# Antibody Fv against the small subunit of Marinomonas nitrite reductase (NAD(P)H)

Target sequence: MTTRWTVLCEQADLIEGAGIAAMLDGQQLALFYVPESEQKVFAISNWDPIGKANVLSRGLLANLKDQWSVASPLYKQHYELLSGQCLEEEGVQIPTWSVKLETGKVLVACE

Starting Fv, each chain numbered sequentially: VH: EVQLQQSGAELVRPGALVKLSCKASGFTLSDVYIHWVKQRPEQGLEWIGWINPKTGKTIYDPRFRGKASITADTSSNTAYLQLSSLTSEDAAVYYCATNLSESIRGFGYWGQGTTLTVSA VL: DIQMTQSPSSLFASLGGKVTITCKASQDRGHYLAWFQHKPGKGPRLLIHYASDLGPGIPSRFSGSGSGRDYSFSISNLEPEDIATYYCLQNTSRRTFGGGTKLEIK

Backbone model:
């Protein structure tokens, strides 16, 4: 039952304070690098279910009530980076992945 | 060697204020977050909050807002926990804790604890 | 506002045996779950992080598993120094400890 960690990209591929898109098993992820946060890296689905497009990696980061979120570039709603919860719409939550930095790599937890 | 060295035991009166210290050695305080944890024998461990010493930003568990104030002095490499309006419920062991490695998620380093006793 | 329900609250076990402790989160915590050992007079010790990864210097007889809301922690080949209280911790942006499990060894 040990968590399988898969290398997603290099730490050097990350952009401070911004998002990048990545692929994992056919799914498009948005990765965020926030070195000022304790967690530093976050992975969410790149798909914005409200805007119906893969755009969240291009969103603007915000720190709301001790939680980092991304504002969709299309309709400006916020998704919490750790939970995927939309802050404006209670019934909307997007997929997230557990991630870590190790030895210059970005690792994602896979089942 | 990496250490978090906490101040010695405190005996205080109800209603008083106390400031506990946590001195870092072997690393730079502004490179990490410092967390504070309360431990009472029958209630286990309770997370109080954290500080980012670089920015001074703090976050508290709601149960400790108004009770706890976390500060840091990067020039002395020391974090502080201030507790106000002390009652018997504040009598506990208080720990500071941190994580130094990007690959570790959790509290890899802990202080030895400071025992706070509140006289009746 | 995350609750962590840890069980059992206490355990008795034999030397060389195996024990399993569980934590249930009120909401999905992914792999952001750690396990700690706490002995009186000392600071807690990190055993497991990311739900299943061993902490630095932790022997492989300690193990963790789970994701989502349900997590397990096990100690095999129990030794006398394993007498302690064990805690889970959900460690997203805020932290919540489980209630703890006191382990006694015969």
């Amino acid at each position: 039952m040990t968590t399988r960690w898969t290398v997603l990209c290099e730490q050097a591929d990350l952009i401070e304070g911004a998002g990048i898109a990545a692929m994992l098993d056919g799914q498009q992820l948005a990765l965020f690098y926030v070195p000022e946060s304790e967690q530093k890296v976050f992975a969410i689905s790149n798909w914005d279910p409200i805007g119906k497009a893969n755009v969240l990696s291009r969103g603007l980061l915000a720190n709301l009530k001790d939680q980092w979120s991304v504002a969709s570039p299309l309709y400006k709603q916020h998704y919490e980076l750790l939970s995927g919860q939309c802050l404006e719409e209670e019934g909307v939550q997007i997929p997230t992945w557990s991630v870590k930095l190790e030895t210059g790599k970005v690792l994602v937890a896979c089942e | 060697e990496v250490q978090l060295q906490q101040s010695g035991a405190e005996l205080v009166r109800p209603g008083a204020l106390v400031k506990l210290s946590c001195k870092a050695s072997g690393f730079t305080l502004s490179d990490v977050y410092i967390h504070w944890v309360k431990q009472r024998p029958e209630q286990g461990l309770e997370w109080i909050g954290w500080i980012n010493p670089k920015t001074g930003k703090t976050i508290y568990d709601p149960r400790f807002r108004g009770k706890a104030s976390i500060t840091a002095d990067t020039s002395s490499n020391t974090a502080y926990l201030q507790l106000s309006s002390l009652t018997s419920e504040d009598a506990a062991v208080y720990y500071c804790a941190t994580n130094l490695s990007e690959s570790i998620r959790g509290f890899g380093y802990w202080g030895q604890g400071t025992t706070l006793t509140v006289s009746a | 506002d995350i609750q962590m329900t840890q069980s059992p609250s206490s355990l008795f076990a034999s030397l060389g045996g195996k024990v399993t402790i569980t934590c249930k989160a009120s909401q999905d915590r992914g792999h952001y779950l750690a396990w700690f050992q706490h002995k009186p007079g000392k600071g807690p010790r990190l055993l497991i992080h990311y739900a299943s990864d061993l902490g630095p210097g932790i022997p492989s007889r300690f193990s963790g598993s789970g994701s989502g809301r349900d997590y397990s922690f096990s100690i095999s080949n129990l030794e006398p120094e394993d007498i302690a209280t064990y805690y889970c911790l959900q460690n997203t942006s805020r932290r919540t400890f489980g209630g703890g499990t006191k382990l006694e060894i015969k």

All structures here are computed, and every effect on binding reflects a model's assessment of the interface rather than a measurement.

## The light-chain loops CDR-L2 and CDR-L1

Step 1 is light-chain p.Ser52Gly in CDR-L2. The computed result is tighter binding than the starting design, and the variant becomes the reference, the design on which further edits are made. The serine rests against target Thr2 and hydrogen-bonds to the backbone and side chain of target Thr3. Glycine keeps no steady contact, while light-chain His31 gains a hydrogen bond to that same Thr3. Removing the side chain may let the target's N-terminus settle more comfortably against the light chain.

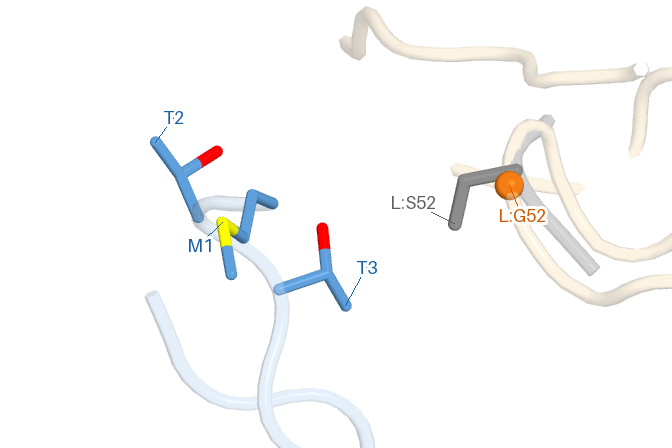
Light-chain p.Ser52Gly beside target Met1, Thr2 and Thr3, with the old side chain gray, the new one orange and target residues blue. Throughout, dashed lines are the polar contacts of just the one model drawn; the text follows the consensus of the predictions, so the two can differ.

Step 2 is light-chain p.Tyr32Thr in CDR-L1. According to the prediction, it makes the binder far worse at holding the target, and it is dropped. In the reference, the tyrosine lies against target Gln39 and Ser98 and hydrogen-bonds to Gln39 and the Val99 backbone. The variant cannot be placed reliably on the target. Threonine also has a hydroxyl, but is probably too short to reach those partners.

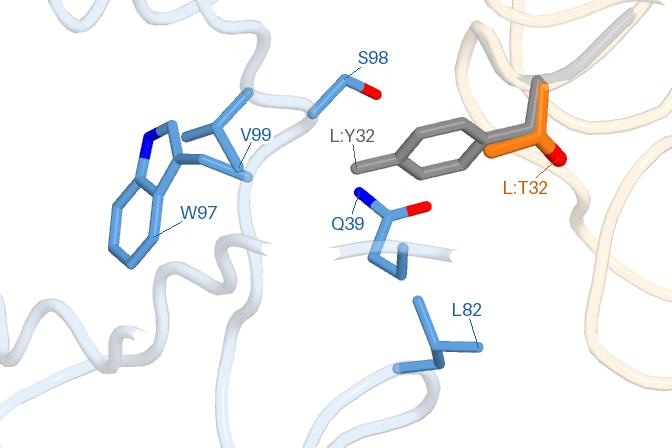
Light-chain p.Tyr32Thr overlaid on the reference pose, with target Gln39, Ser98 and Val99.

Step 3, light-chain p.Tyr50Lys in CDR-L2, is a large predicted loss for binding, so the reference stands. The tyrosine ring sits against target Trp5 and Lys100, and with lysine no dependable binding geometry emerges. The edit likely costs aromatic packing while bringing two positive charges together.

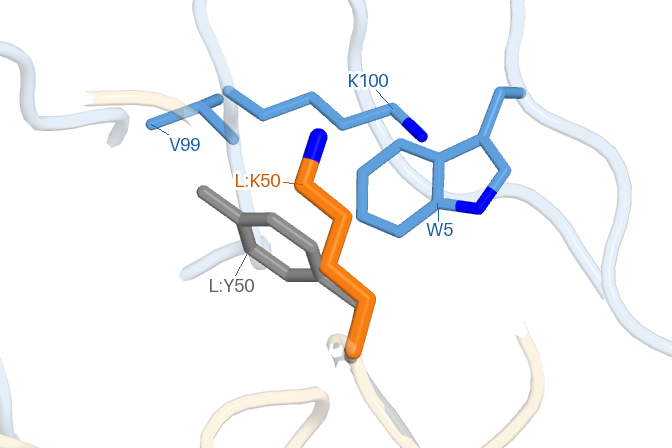
Light-chain p.Tyr50Lys overlaid on the reference pose, with target Trp5, Val99 and Lys100.

Step 4 is light-chain p.Tyr32Phe. Binding is computed to be weaker, and the tyrosine stays. Phenylalanine touches target Gln39 and Leu82 but cannot make the tyrosine's hydrogen bonds. Light-chain His31 also loses its hold on target Thr3, although light-chain Tyr50 gains hydrogen bonds to target Thr3 and Gln39. Since the edit removes only the hydroxyl, that group appears to help seat the loop.

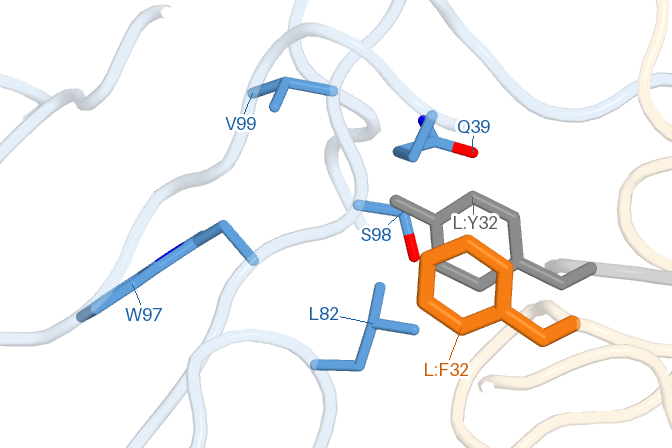
Light-chain p.Tyr32Phe among target Gln39, Leu82, Ser98 and Val99.

## The CDR1 loops of both chains

Step 5 is heavy-chain p.Tyr33Trp in CDR-H1. The prediction leaves the binder about as good at holding the target as before, and the edit is not kept. Both rings lie against target Ser37 and Glu38, but only tyrosine hydrogen-bonds to the backbone of target Glu36 and Glu38. Either those bonds add little, or the larger ring makes up for them.

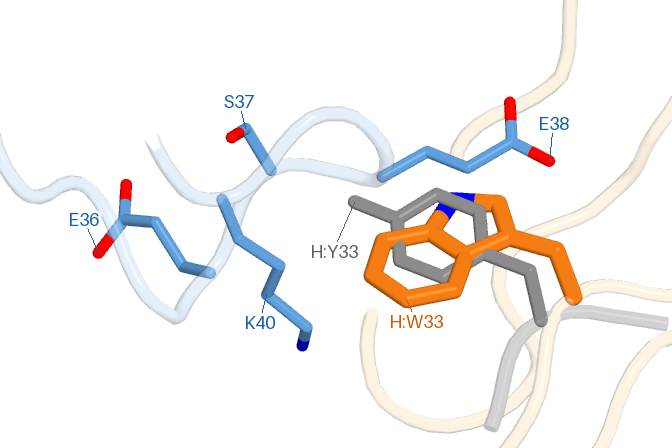
Heavy-chain p.Tyr33Trp beside target Glu36, Ser37, Glu38 and Lys40.

Step 6, light-chain p.Gly30Pro in CDR-L1, is modelled as a major loss for binding and is discarded. The glycine only grazes target Ser98, so direct contact does little to explain the result, and the proline variant has no trustworthy placement. Proline restricts the backbone and may distort the loop that presents light-chain residues 31 and 32.

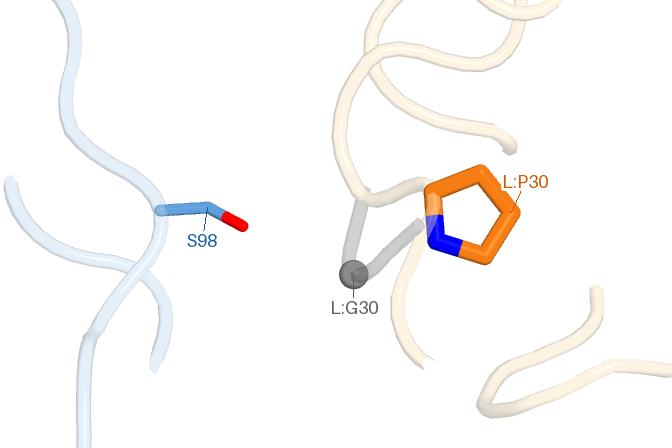
Light-chain p.Gly30Pro overlaid on the reference pose, with target Ser98.

Step 7 is light-chain p.His31Phe in CDR-L1. The computation gives tighter binding, and this becomes the reference. Histidine's side chain hydrogen-bonds to target Thr3, Ser98 and Glu111. Phenylalanine gives up those bonds, keeps the backbone hydrogen bond to Ser98, and extends the packing from target Thr3, Ser98 and Ala109 to include Cys110 and Glu111. Light-chain Tyr50, Gly52 and Asp53 also gain hydrogen bonds to target Thr3. A broad nonpolar ring seems to suit this patch, and may help CDR-L2 engage as well.

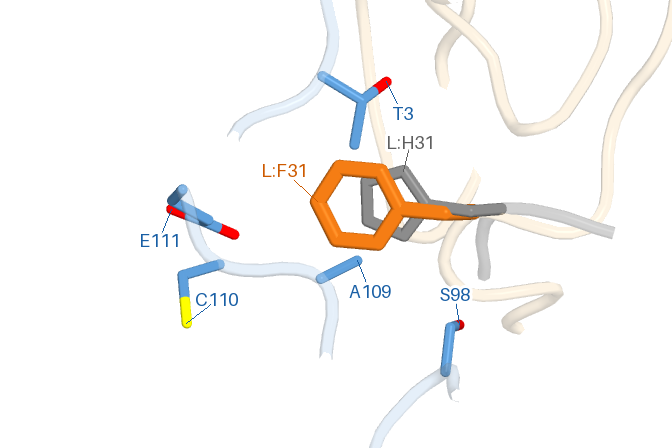
Light-chain p.His31Phe with target Thr3, Ser98, Ala109, Cys110 and Glu111.

Step 8 is light-chain p.Phe31Arg. According to the prediction, the binder becomes much worse at holding the target, so phenylalanine remains. The ring covers the patch around target Ala109, whereas the arginine variant yields no convincing complex. Even with target Glu111 nearby, a flexible, charged side chain is apparently a poor substitute for that packing.

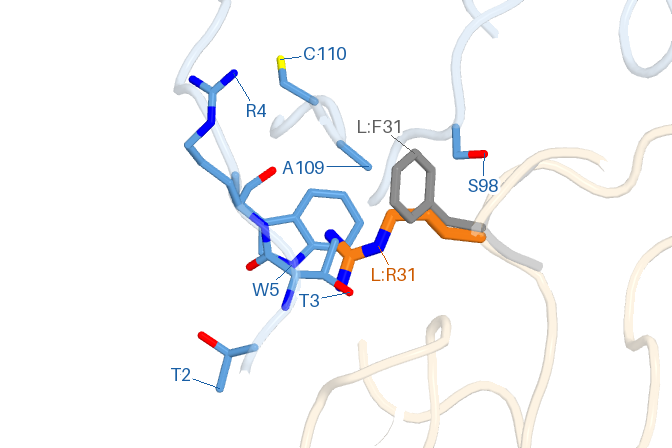
Light-chain p.Phe31Arg overlaid on the reference pose, with target Thr3, Trp5, Ser98 and Ala109.

Step 9, light-chain p.Tyr32Trp, amounts to a large loss in predicted binding and is not carried forward. Tryptophan still meets target Gln39 and Ser98, and both it and light-chain Thr92 now touch target Leu82. The hydrogen bonds to target Gln39 and the Val99 backbone are gone, however. Together with the threonine and phenylalanine results, this suggests that the site needs a hydroxyl held at tyrosine's reach.

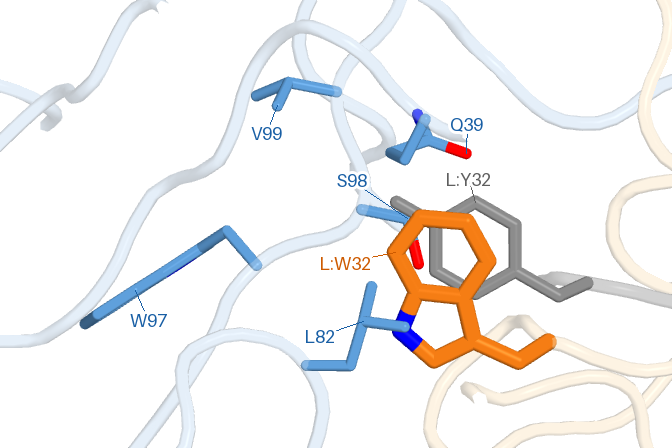
Light-chain p.Tyr32Trp among target Gln39, Leu82, Ser98 and Val99.

## Around target Thr3, Glu38 and Ser98

Step 10 is light-chain p.Gly52Asn. Computed binding is far weaker, and glycine is retained. In the current reference, the glycine backbone hydrogen-bonds to target Thr3, while the asparagine variant's position on the target is uncertain. Glycine outperforms both serine and asparagine, perhaps because a close backbone approach leaves little room for a side chain.

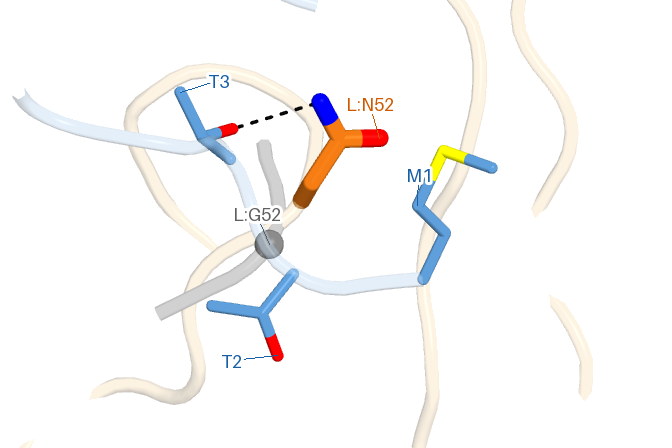
Light-chain p.Gly52Asn beside target Met1, Thr2 and Thr3.

Step 11 is heavy-chain p.Tyr33Phe. The prediction has the binder holding the target better, making this the new reference. Here the tyrosine leans on target Glu38 and hydrogen-bonds to the Glu36 and Glu38 backbone. Phenylalanine loses those bonds and rests on target Ser37 and Glu38. The contacts do not fully explain the gain. The hydroxyl's bonds may fail to repay the cost of shedding water, and the neutral tryptophan result suggests that extra bulk brings no advantage.

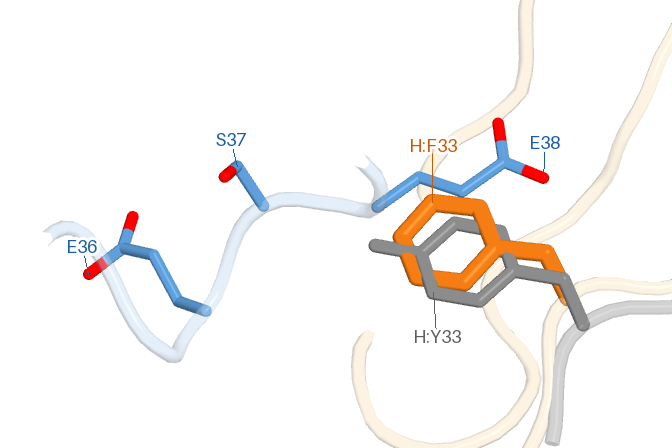
Heavy-chain p.Tyr33Phe beside target Glu36, Ser37 and Glu38.

Step 12, light-chain p.Phe31Thr, is expected to be a severe loss for binding, and the reference is unchanged. Threonine keeps the backbone hydrogen bond to target Ser98 and adds one from its side chain, but the ring's packing disappears. Light-chain Tyr32 also loses its bond to target Val99, and light-chain Gly52 its bond to target Thr3. The ring therefore seems to steady its neighbours too.

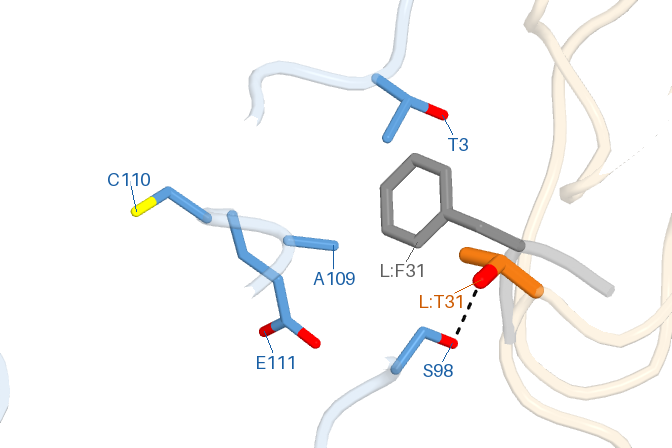
Light-chain p.Phe31Thr with target Thr3, Ser98, Ala109, Cys110 and Glu111.

## The target's charged side chains

Step 13 is heavy-chain p.Glu102Asp in CDR-H3. Binding is computed to be essentially unaltered, and the reference keeps glutamate. Glutamate lies along target Lys40 and Leu101, whereas the shorter aspartate forms a salt bridge with Lys40. The new ion pair may roughly balance the lost packing.

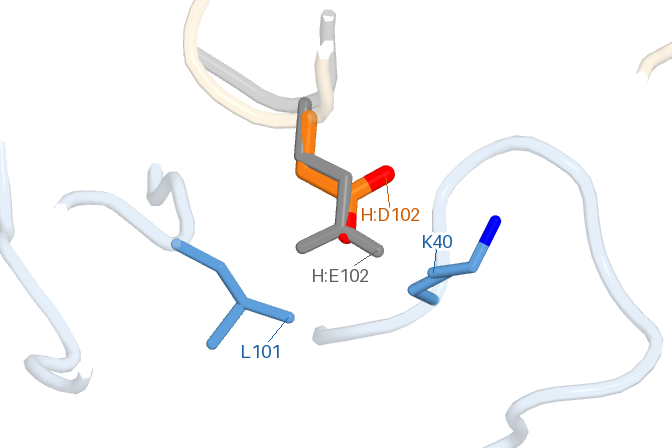
Heavy-chain p.Glu102Asp with target Lys40 and Leu101.

Step 14 is heavy-chain p.His35Phe in CDR-H1. According to the prediction, it leaves the binder worse at holding the target, and it is set aside. Histidine hydrogen-bonds to target Glu38, which phenylalanine merely touches. That carboxylate probably needs a polar partner here.

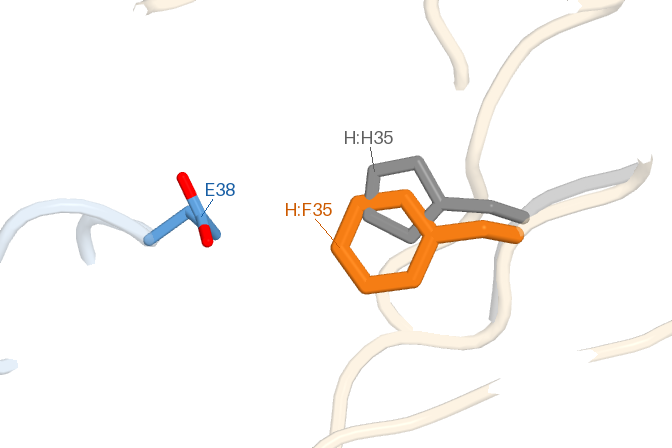
Heavy-chain p.His35Phe beside target Glu38.

Step 15, light-chain p.Asp53His in CDR-L2, counts as a large modelled loss for binding, so aspartate stays. It forms a salt bridge with target Lys100 and hydrogen-bonds to target Trp5 and the Thr3 backbone. No reliable arrangement is found with histidine, which is bulkier, lacks the negative charge and presumably cannot maintain this network.

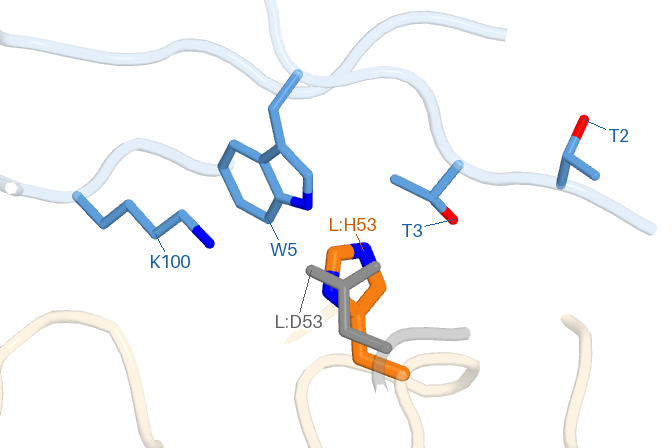
Light-chain p.Asp53His overlaid on the reference pose, with target Thr3, Trp5 and Lys100.

Step 16 is heavy-chain p.Glu102Lys. The computed outcome is much weaker binding, and the edit is dropped. Lysine preserves glutamate's contact with target Leu101 but loses the one with target Lys40. Since aspartate is tolerated, repulsion between the two lysines is a plausible cause.

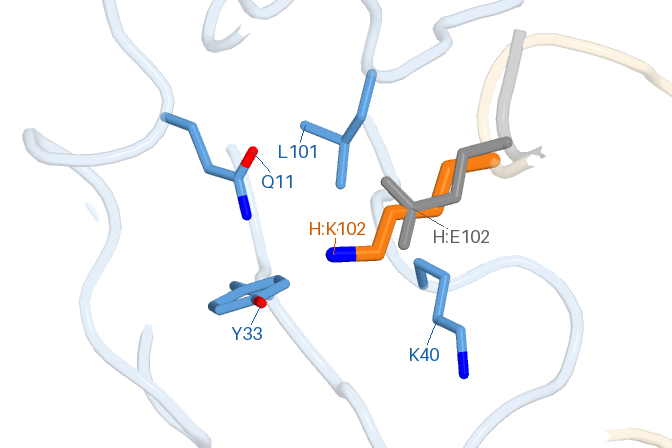
Heavy-chain p.Glu102Lys with the target's Gln11, Tyr33, Lys40 and Leu101.

## The whole interface

The best design is the reference from step 11, combining light-chain p.Ser52Gly, light-chain p.His31Phe and heavy-chain p.Tyr33Phe. It is predicted to bind far better than the starting Fv, and its interface is modelled with confidence.

Final sequence: VH: EVQLQQSGAELVRPGALVKLSCKASGFTLSDVFIHWVKQRPEQGLEWIGWINPKTGKTIYDPRFRGKASITADTSSNTAYLQLSSLTSEDAAVYYCATNLSESIRGFGYWGQGTTLTVSA VL: DIQMTQSPSSLFASLGGKVTITCKASQDRGFYLAWFQHKPGKGPRLLIHYAGDLGPGIPSRFSGSGSGRDYSFSISNLEPEDIATYYCLQNTSRRTFGGGTKLEIK

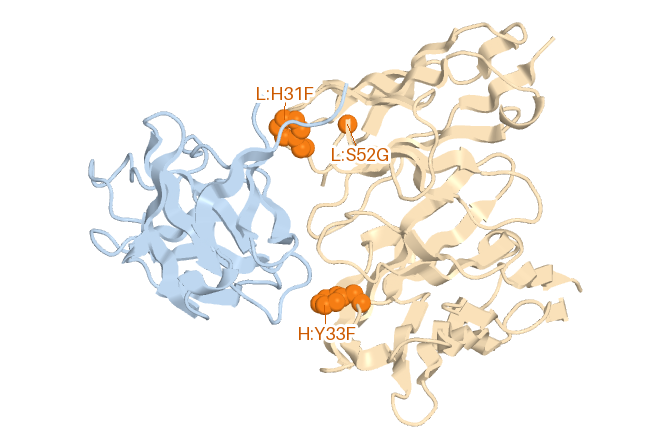
The final complex, with the target pale blue, the binder pale orange and side chains that differ from the start as orange spheres.

On the light chain, the predictions favor a nonpolar ring at 31, over target Ser98 and Ala109, and tyrosine at 32 to reach target Gln39 and Val99. They also favor light-chain Tyr50 and a negatively charged Asp53 against target Trp5 and Lys100, with glycine at light-chain 30 and 52.

On the heavy chain, they favor phenylalanine at 33 and hydrogen-bonding histidine at 35, both facing target Glu38, and an acidic residue at 102 near target Lys40. The final model also has salt bridges from light-chain Arg95 to target Glu38 and from heavy-chain Lys57 to target Asp66, though no step tests them.

The predictions argue against positive charge at light-chain 31 or 50 or heavy-chain 102, and against proline at light-chain 30, asparagine at light-chain 52 or histidine at light-chain 53. They favor trading hydrogen bonds for a phenylalanine ring only at certain sites: it improves modelled binding at light-chain 31 and heavy-chain 33, but weakens it at light-chain 32 and heavy-chain 35.